The target was ribosomal RNA large subunit methyltransferase H from Bacillota.

Target sequence: MKINIVAVGRLKEKFWEDAVKEYTKWLEKYCECRVIEIPDGRTPEAEGIEIKKKVSGCVIACDVQGKLISSEDLADMIDKKASAGKSELTFLIGGSEGLSAEVKNLAEEKISFGRATFPHRMMRAILCEQIYRAFTILHHTPYHK

Starting binder sequence: NEVEIDDKIVEKALKELYEFFKKAGYSNKDAQILLVFIFIRFMRKFGDRFSPEELEKLEEVLEKVLKELQKQ

Predicted structure:
């Protein structure tokens, strides 16, 4: 299974980078994981041009108006995509103005972990943790005690 | 009545959690990573209770604390 995380913006701070790297290190136990940063653009449309160059496989957009899902729902979605022969998933996180309509139309799924509008660096860390949690559910591995 | 979150209280709580992790034997780097992990799990669970402006402020408080801890 290949997991791509395509996110607009840079983490900038070492403590954000270290936290995200720790989650991606944990993910390597279950999948090939890449985090791809897209530079901030003037518009979501400009960012969308660069995003389209980096997507592959099944595209899943993280959108505050998307389907509200639990950790168990995310695990089920990943499992169902894999069972359908979709072995590469790309998760998208937009910049401060969100994803363009064109990019959202590429997405096979649009998901949300809550209706809160999280800052983008926080959202990237949340997504990494949720993907890791989903794999621990699928593999029945204890995550916290 | 809802409890209002004060930035000074959040800052103090984050610093006390960091010190707890240090007392438990974690390195500076690992304690900072754990602080971020606890923070994002809290924000995911309770983030719906905050406006976008409040969430940005809470992130700024976390960043302020972590920047101060990195200078030690």

All structures were computational models, and the binding outcomes were predicted from them rather than measured.

When introduced into the starting binder, I40->L and R41->P were predicted to impair binding severely. In the binder's second helix, I40 had rested against target W16, Y23, A125 and I126, while R41 lay near the like-charged target R133. The variant could not be placed reliably on the target. Proline may have disrupted the helix, although the mutations were not tested separately.

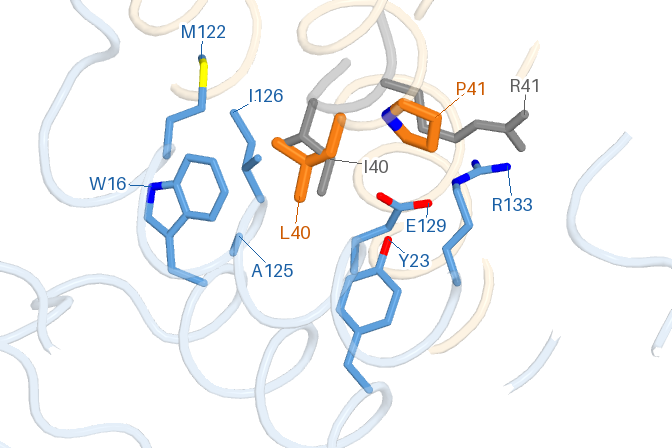
Binder I40->L and R41->P near target W16, Y23, I126 and R133, with old side chains gray, new ones orange and target residues blue. The close-ups each come from a single predicted structure, whose polar contacts are dashed; the text goes by what most predictions agree on, which may be fewer bonds.

For L55->H, predicted binding was much lower. Histidine at this third-helix position kept leucine's contact with target F118 and added A116. Binder R44 gained hydrogen bonds to the backbone of target I69 and F113 but left I126, and binder P52 lost target T117. These mixed changes did not readily explain the decline.

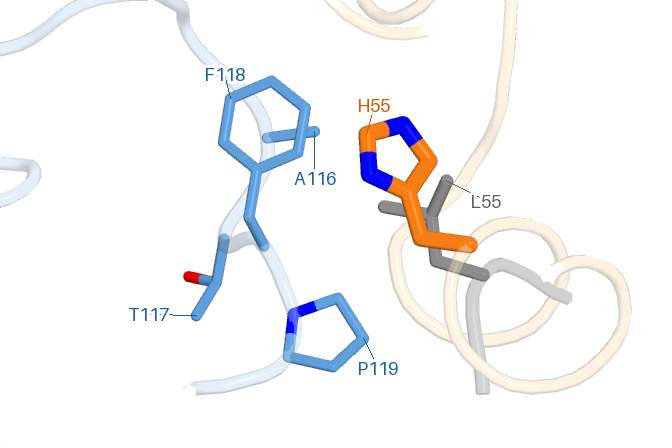
Binder L55->H beside target A116, T117 and F118.

In silico, the affinity of the variant carrying V36->D and R41->S fell far below that of the current lead, still the starting binder. No dependable binding arrangement emerged. V36 had touched target W16 and A19, a nonpolar patch where a carboxylate would probably be costly to bury, but the loss of binder R41 may also have mattered.

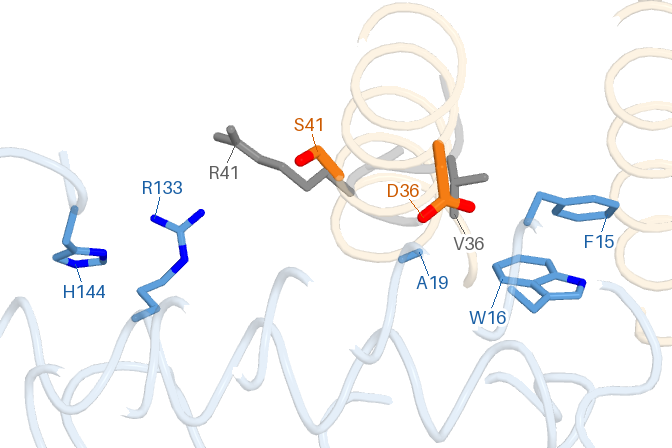
Binder V36->D and R41->S near target W16, A19 and R133.

Relative to the current lead, E63->W greatly weakened the predicted association. The glutamate, in the third helix, had touched target F15, hydrogen-bonded to W16 and formed a salt bridge with R121. Tryptophan lay against target E13 and F15 and made neither polar interaction, suggesting that aromatic bulk was a poor substitute for the charge.

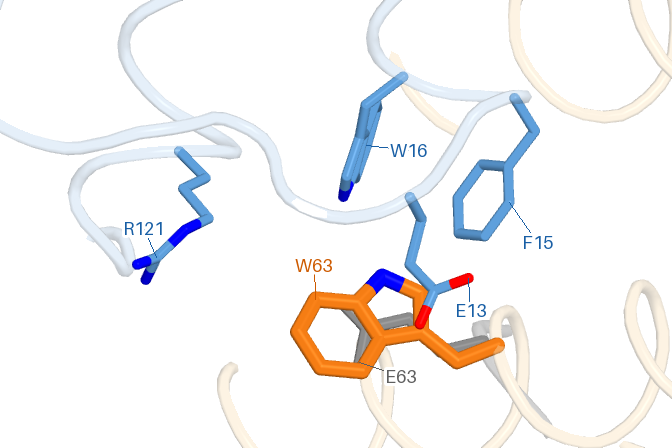
Binder E63->W among target E13, F15, W16 and R121.

The computed result for L55->F was much poorer binding. Phenylalanine touched target A116 as well as F118, but binder E59, one turn along the helix, lost its hydrogen bond to the backbone of target M122. The larger ring may have disturbed the local fit, though the contacts gave no firm explanation.

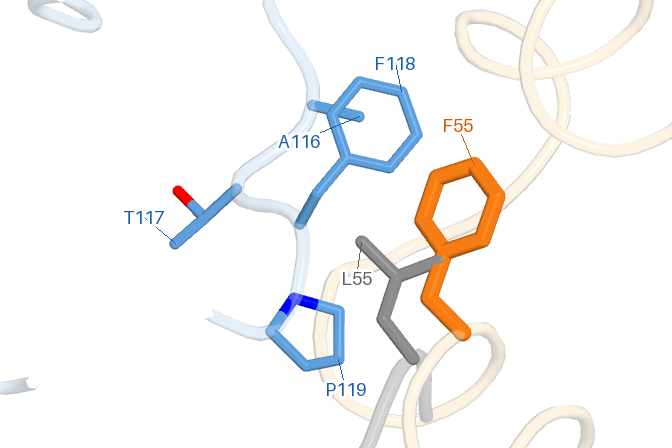
Binder L55->F beside target A116, F118 and P119.

Introducing L66->M had essentially no effect on predicted binding. Methionine, also hydrophobic, preserved this third-helix position's contact with target F15. Binder E59 and E63 lost their hydrogen bonds to target M122 and W16, respectively, so neither bond appeared indispensable. The current lead was retained.

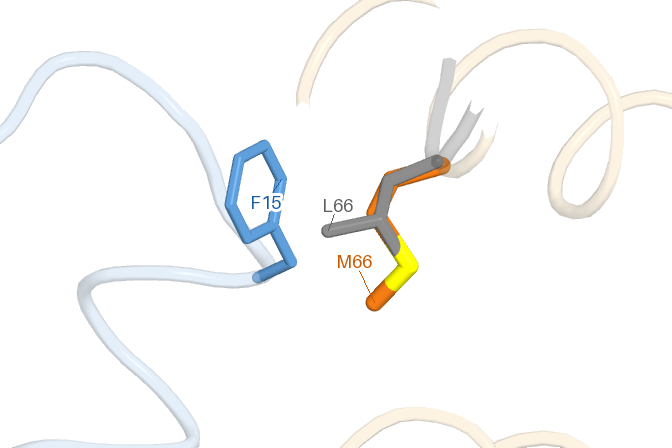
Binder L66->M next to target F15.

For L62->T, modeled binding was sharply lower. Leucine had reached from the third helix to target W16, whereas the shorter, more polar threonine made no persistent contact with the target. Binder F39 came against W16, but apparently could not compensate for the missing leucine.

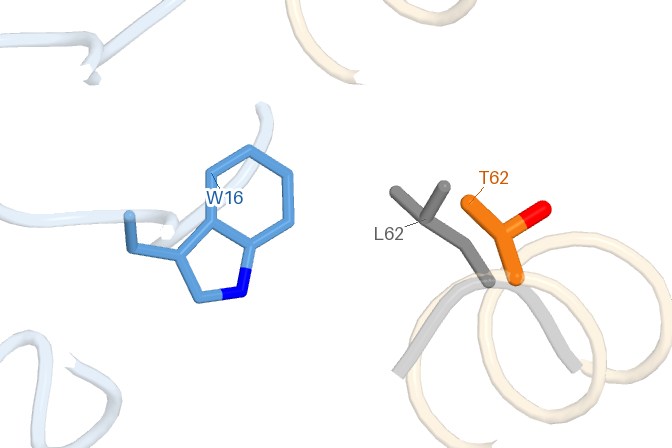
Binder L62->T next to target W16.

In silico, the P52->S variant's affinity improved over the current lead. In the third helix, proline had simply leaned on target T117, while serine hydrogen-bonded to that loop residue's backbone. Binder R44 also gained backbone hydrogen bonds with target I69 and F113. Because those had accompanied the unfavorable L55->H too, the serine's own bond was the more plausible explanation. This design became the current lead.

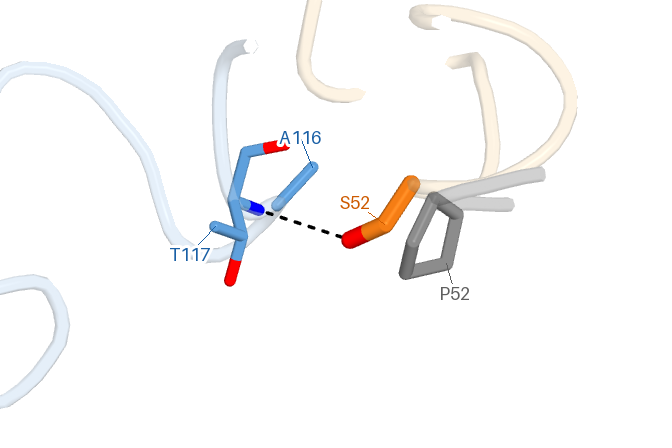
Binder P52->S beside target A116 and T117.

Against this new lead, M43->I with R44->N weakened the predicted association. In the second helix, isoleucine kept methionine's contact with target M122 and added F118. Asparagine hydrogen-bonded to target E129 but lost arginine's bonds to Q130 and the backbone of I69 and F113. Its shorter reach was a possible cause, though neither mutation was isolated.

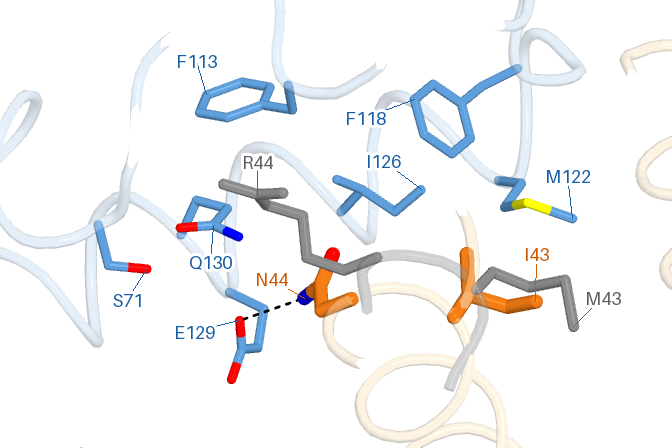
Binder M43->I and R44->N near target F113, F118, M122, E129 and Q130.

The prediction for F39->R with E59->S was far poorer binding, and the binder's placement was uncertain. F39, in the second helix, had lain against target M122. E59 had touched target W16, P119 and M122, bonded to the M122 backbone and paired with R121. Either adding a positive charge or removing the negative one could have been damaging so near that arginine.

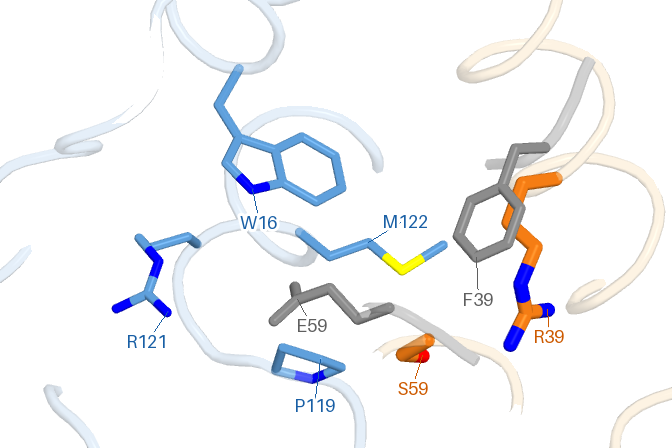
Binder F39->R and E59->S near target W16, P119, R121 and M122.

When introduced together, R44->Q and S52->L were predicted to impair binding. Glutamine kept the hydrogen bond to target Q130 but lost those to I69 and F113. Leucine touched target T117 and P119 without serine's backbone bond. Both mutations thus gave up polar links to target loops, and their effects could not be separated.

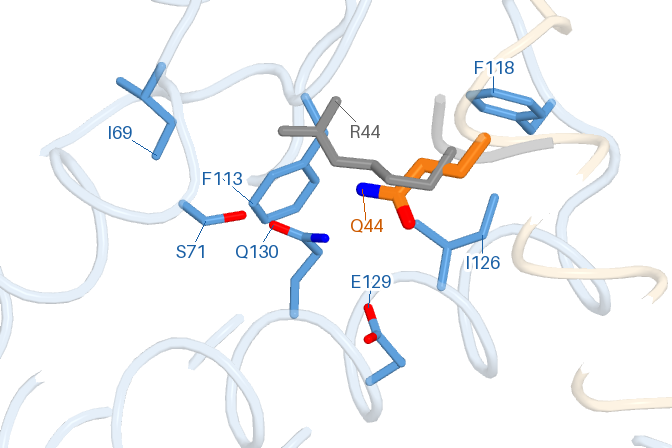
Binder R44->Q near target I69, F113, I126 and Q130.

For F37->V with E63->M, computed binding was far lower. F37 had spanned target A19, E22, Y23 and W26 from the second helix, whereas valine reached only Y23 and W26. Methionine stayed near target F15 and R121 but could form neither the salt bridge nor the hydrogen bond to W16. Either loss might have contributed.

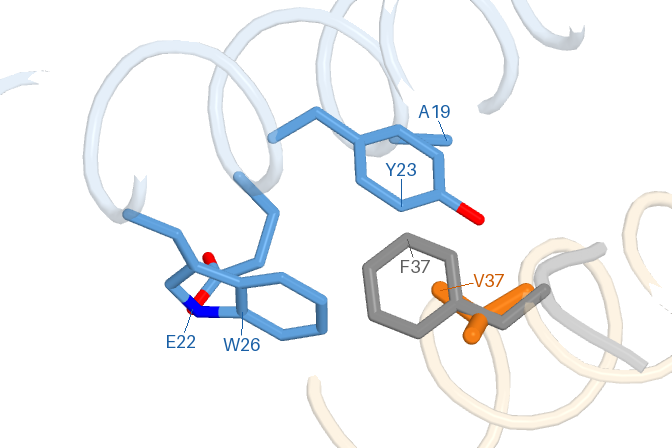
Binder F37->V beside target A19, E22, Y23 and W26.

In silico, the I40->V variant's affinity was about level with the current lead, which was kept. Valine lost target W16, retained A125 and I126, and touched E129. A slightly smaller branched, nonpolar side chain appeared sufficient here.

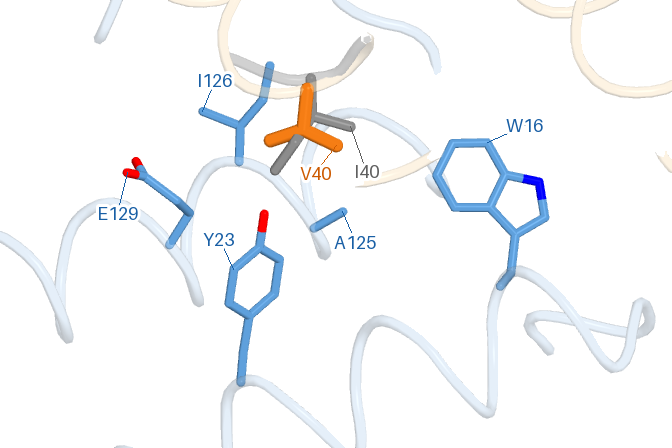
Binder I40->V among target W16, A125, I126 and E129.

Relative to the current lead, F37->Y weakened the modeled association. Tyrosine retained target Y23 and W26 and left A19 and E22, reaching E129 and Y143 instead. It hydrogen-bonded to Y143 and made a backbone hydrogen bond with Y23. Accommodating the hydroxyl may have shifted the ring at a cost that these bonds did not repay.

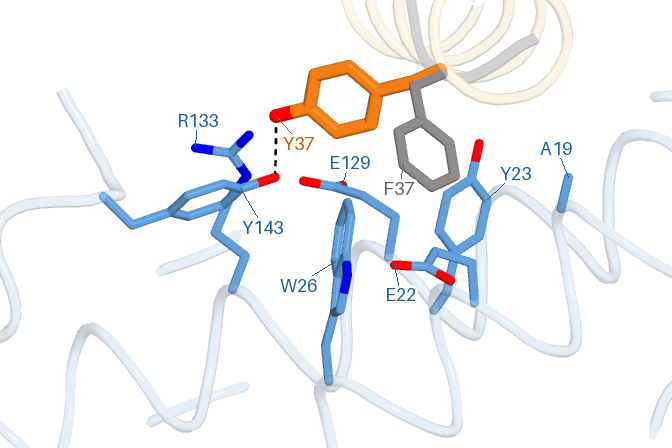
Binder F37->Y near target Y23, W26, E129 and Y143.

For I40->F, the prediction came down to much poorer binding. Isoleucine had fitted among target W16, A125 and I126, but with phenylalanine the model found no convincing complex. Given the tolerance for valine, the ring was probably too large for this site.

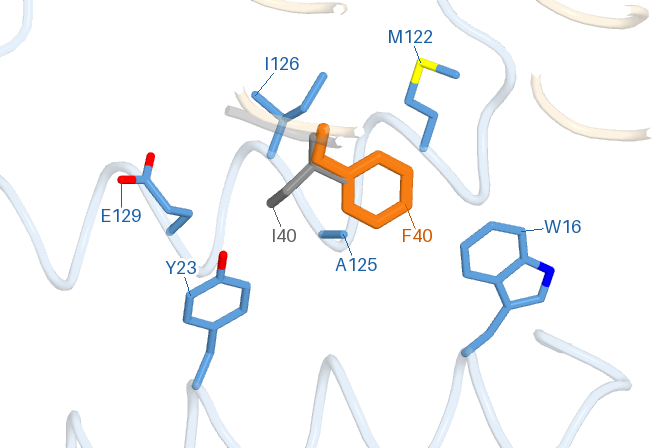
Binder I40->F near target W16, Y23, A125 and I126.

Introducing I40->E with Q70->L was predicted to impair binding heavily. Leucine preserved glutamine's contact with target F15. Glutamate hydrogen-bonded to target Y23, but placed a charge against M122, A125 and I126, close to the acidic E129. Burial and repulsion plausibly outweighed a new salt bridge between binder R41 and target E129, though a contribution from Q70->L could not be excluded.

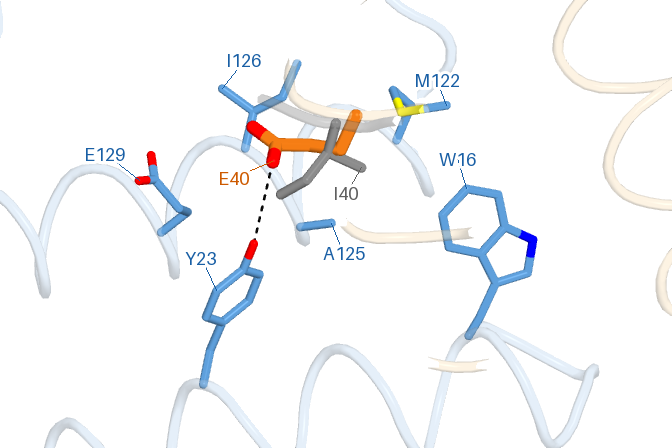
Binder I40->E among target Y23, M122, A125, I126 and E129.

For E59->D, predicted binding was much lower. Aspartate kept the salt bridge with target R121 and still touched P119 and M122, but lost W16 and the hydrogen bond to the M122 backbone. Charge alone therefore seemed insufficient without glutamate's extra methylene.

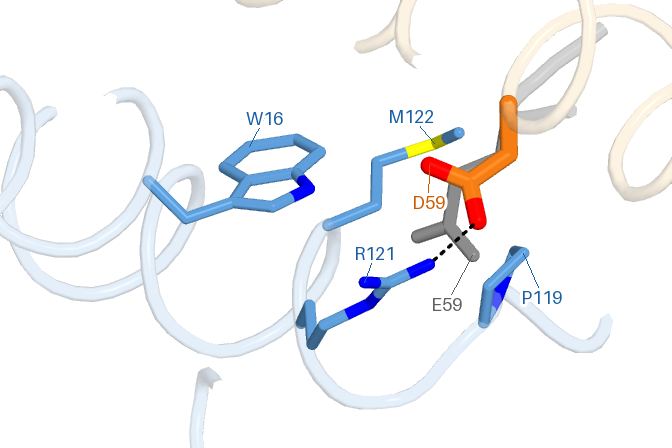
Binder E59->D among target W16, P119, R121 and M122.

In silico, the variant combining F37->M and L55->H improved in affinity over the current lead and replaced it. Methionine kept target E22, Y23 and W26 while releasing A19. Histidine retained target F118, exchanged P119 for A116 and hydrogen-bonded to the T117 backbone, and binder S52 gained a further bond to T117. L55->H had fared badly alongside P52, where it made no such bond, so its effect may have depended on S52. Neither mutation could be credited alone.

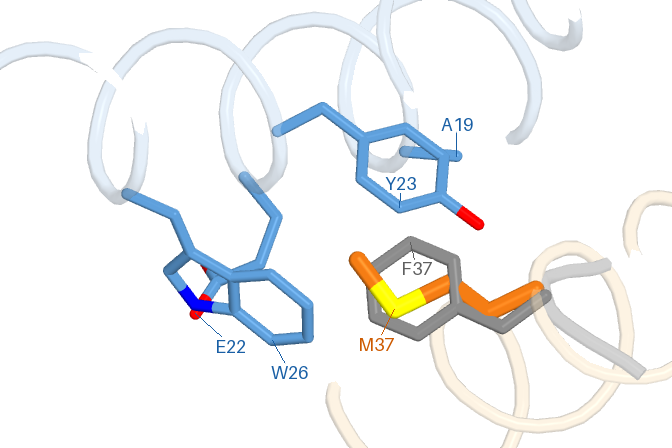
Binder F37->M beside target A19, E22, Y23 and W26.

This design, carrying F37->M, P52->S and L55->H, was the best overall. Its interface was modeled with confidence, and it was predicted to bind far better than the starting binder.

Final binder sequence: NEVEIDDKIVEKALKELYEFFKKAGYSNKDAQILLVMIFIRFMRKFGDRFSSEEHEKLEEVLEKVLKELQKQ

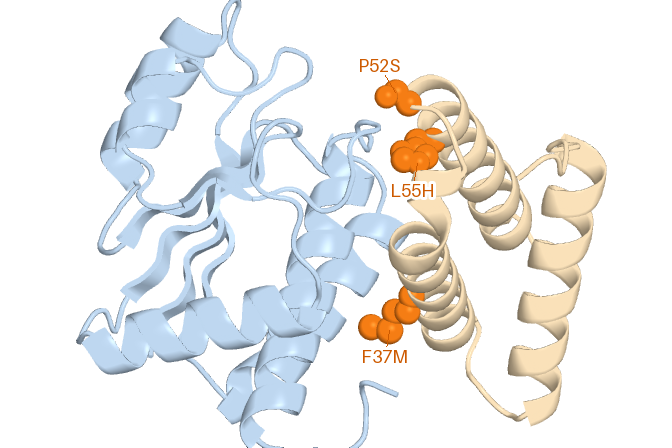
The final complex, with the target pale blue, the binder pale orange and side chains differing from the start as orange spheres.

The predictions favored a closely fitted hydrophobic center. Binder position 40 suited isoleucine or valine against target A125 and I126, and position 62 suited leucine against target W16. Position 66 accepted leucine or methionine beside target F15, while position 37 worked with phenylalanine or, in the final combination, methionine against target Y23 and W26. Binder V36, F39 and M43 completed this surface, although none was varied alone.

Around that center, the predictions favored polar side chains of suitable reach: binder E59 and E63 paired with target R121, and binder S52 bonded to target T117, joined by H55 in the final combination. The best design also kept binder R44 reaching the backbone of target I69 and F113. The models argued against phenylalanine at binder positions 40 and 55, tyrosine at 37, tryptophan at 63, and shorter side chains at 59 and 62. Less directly, since the evidence came from paired mutations, they disfavored charges at 36, 39 and 40 and proline within the second helix.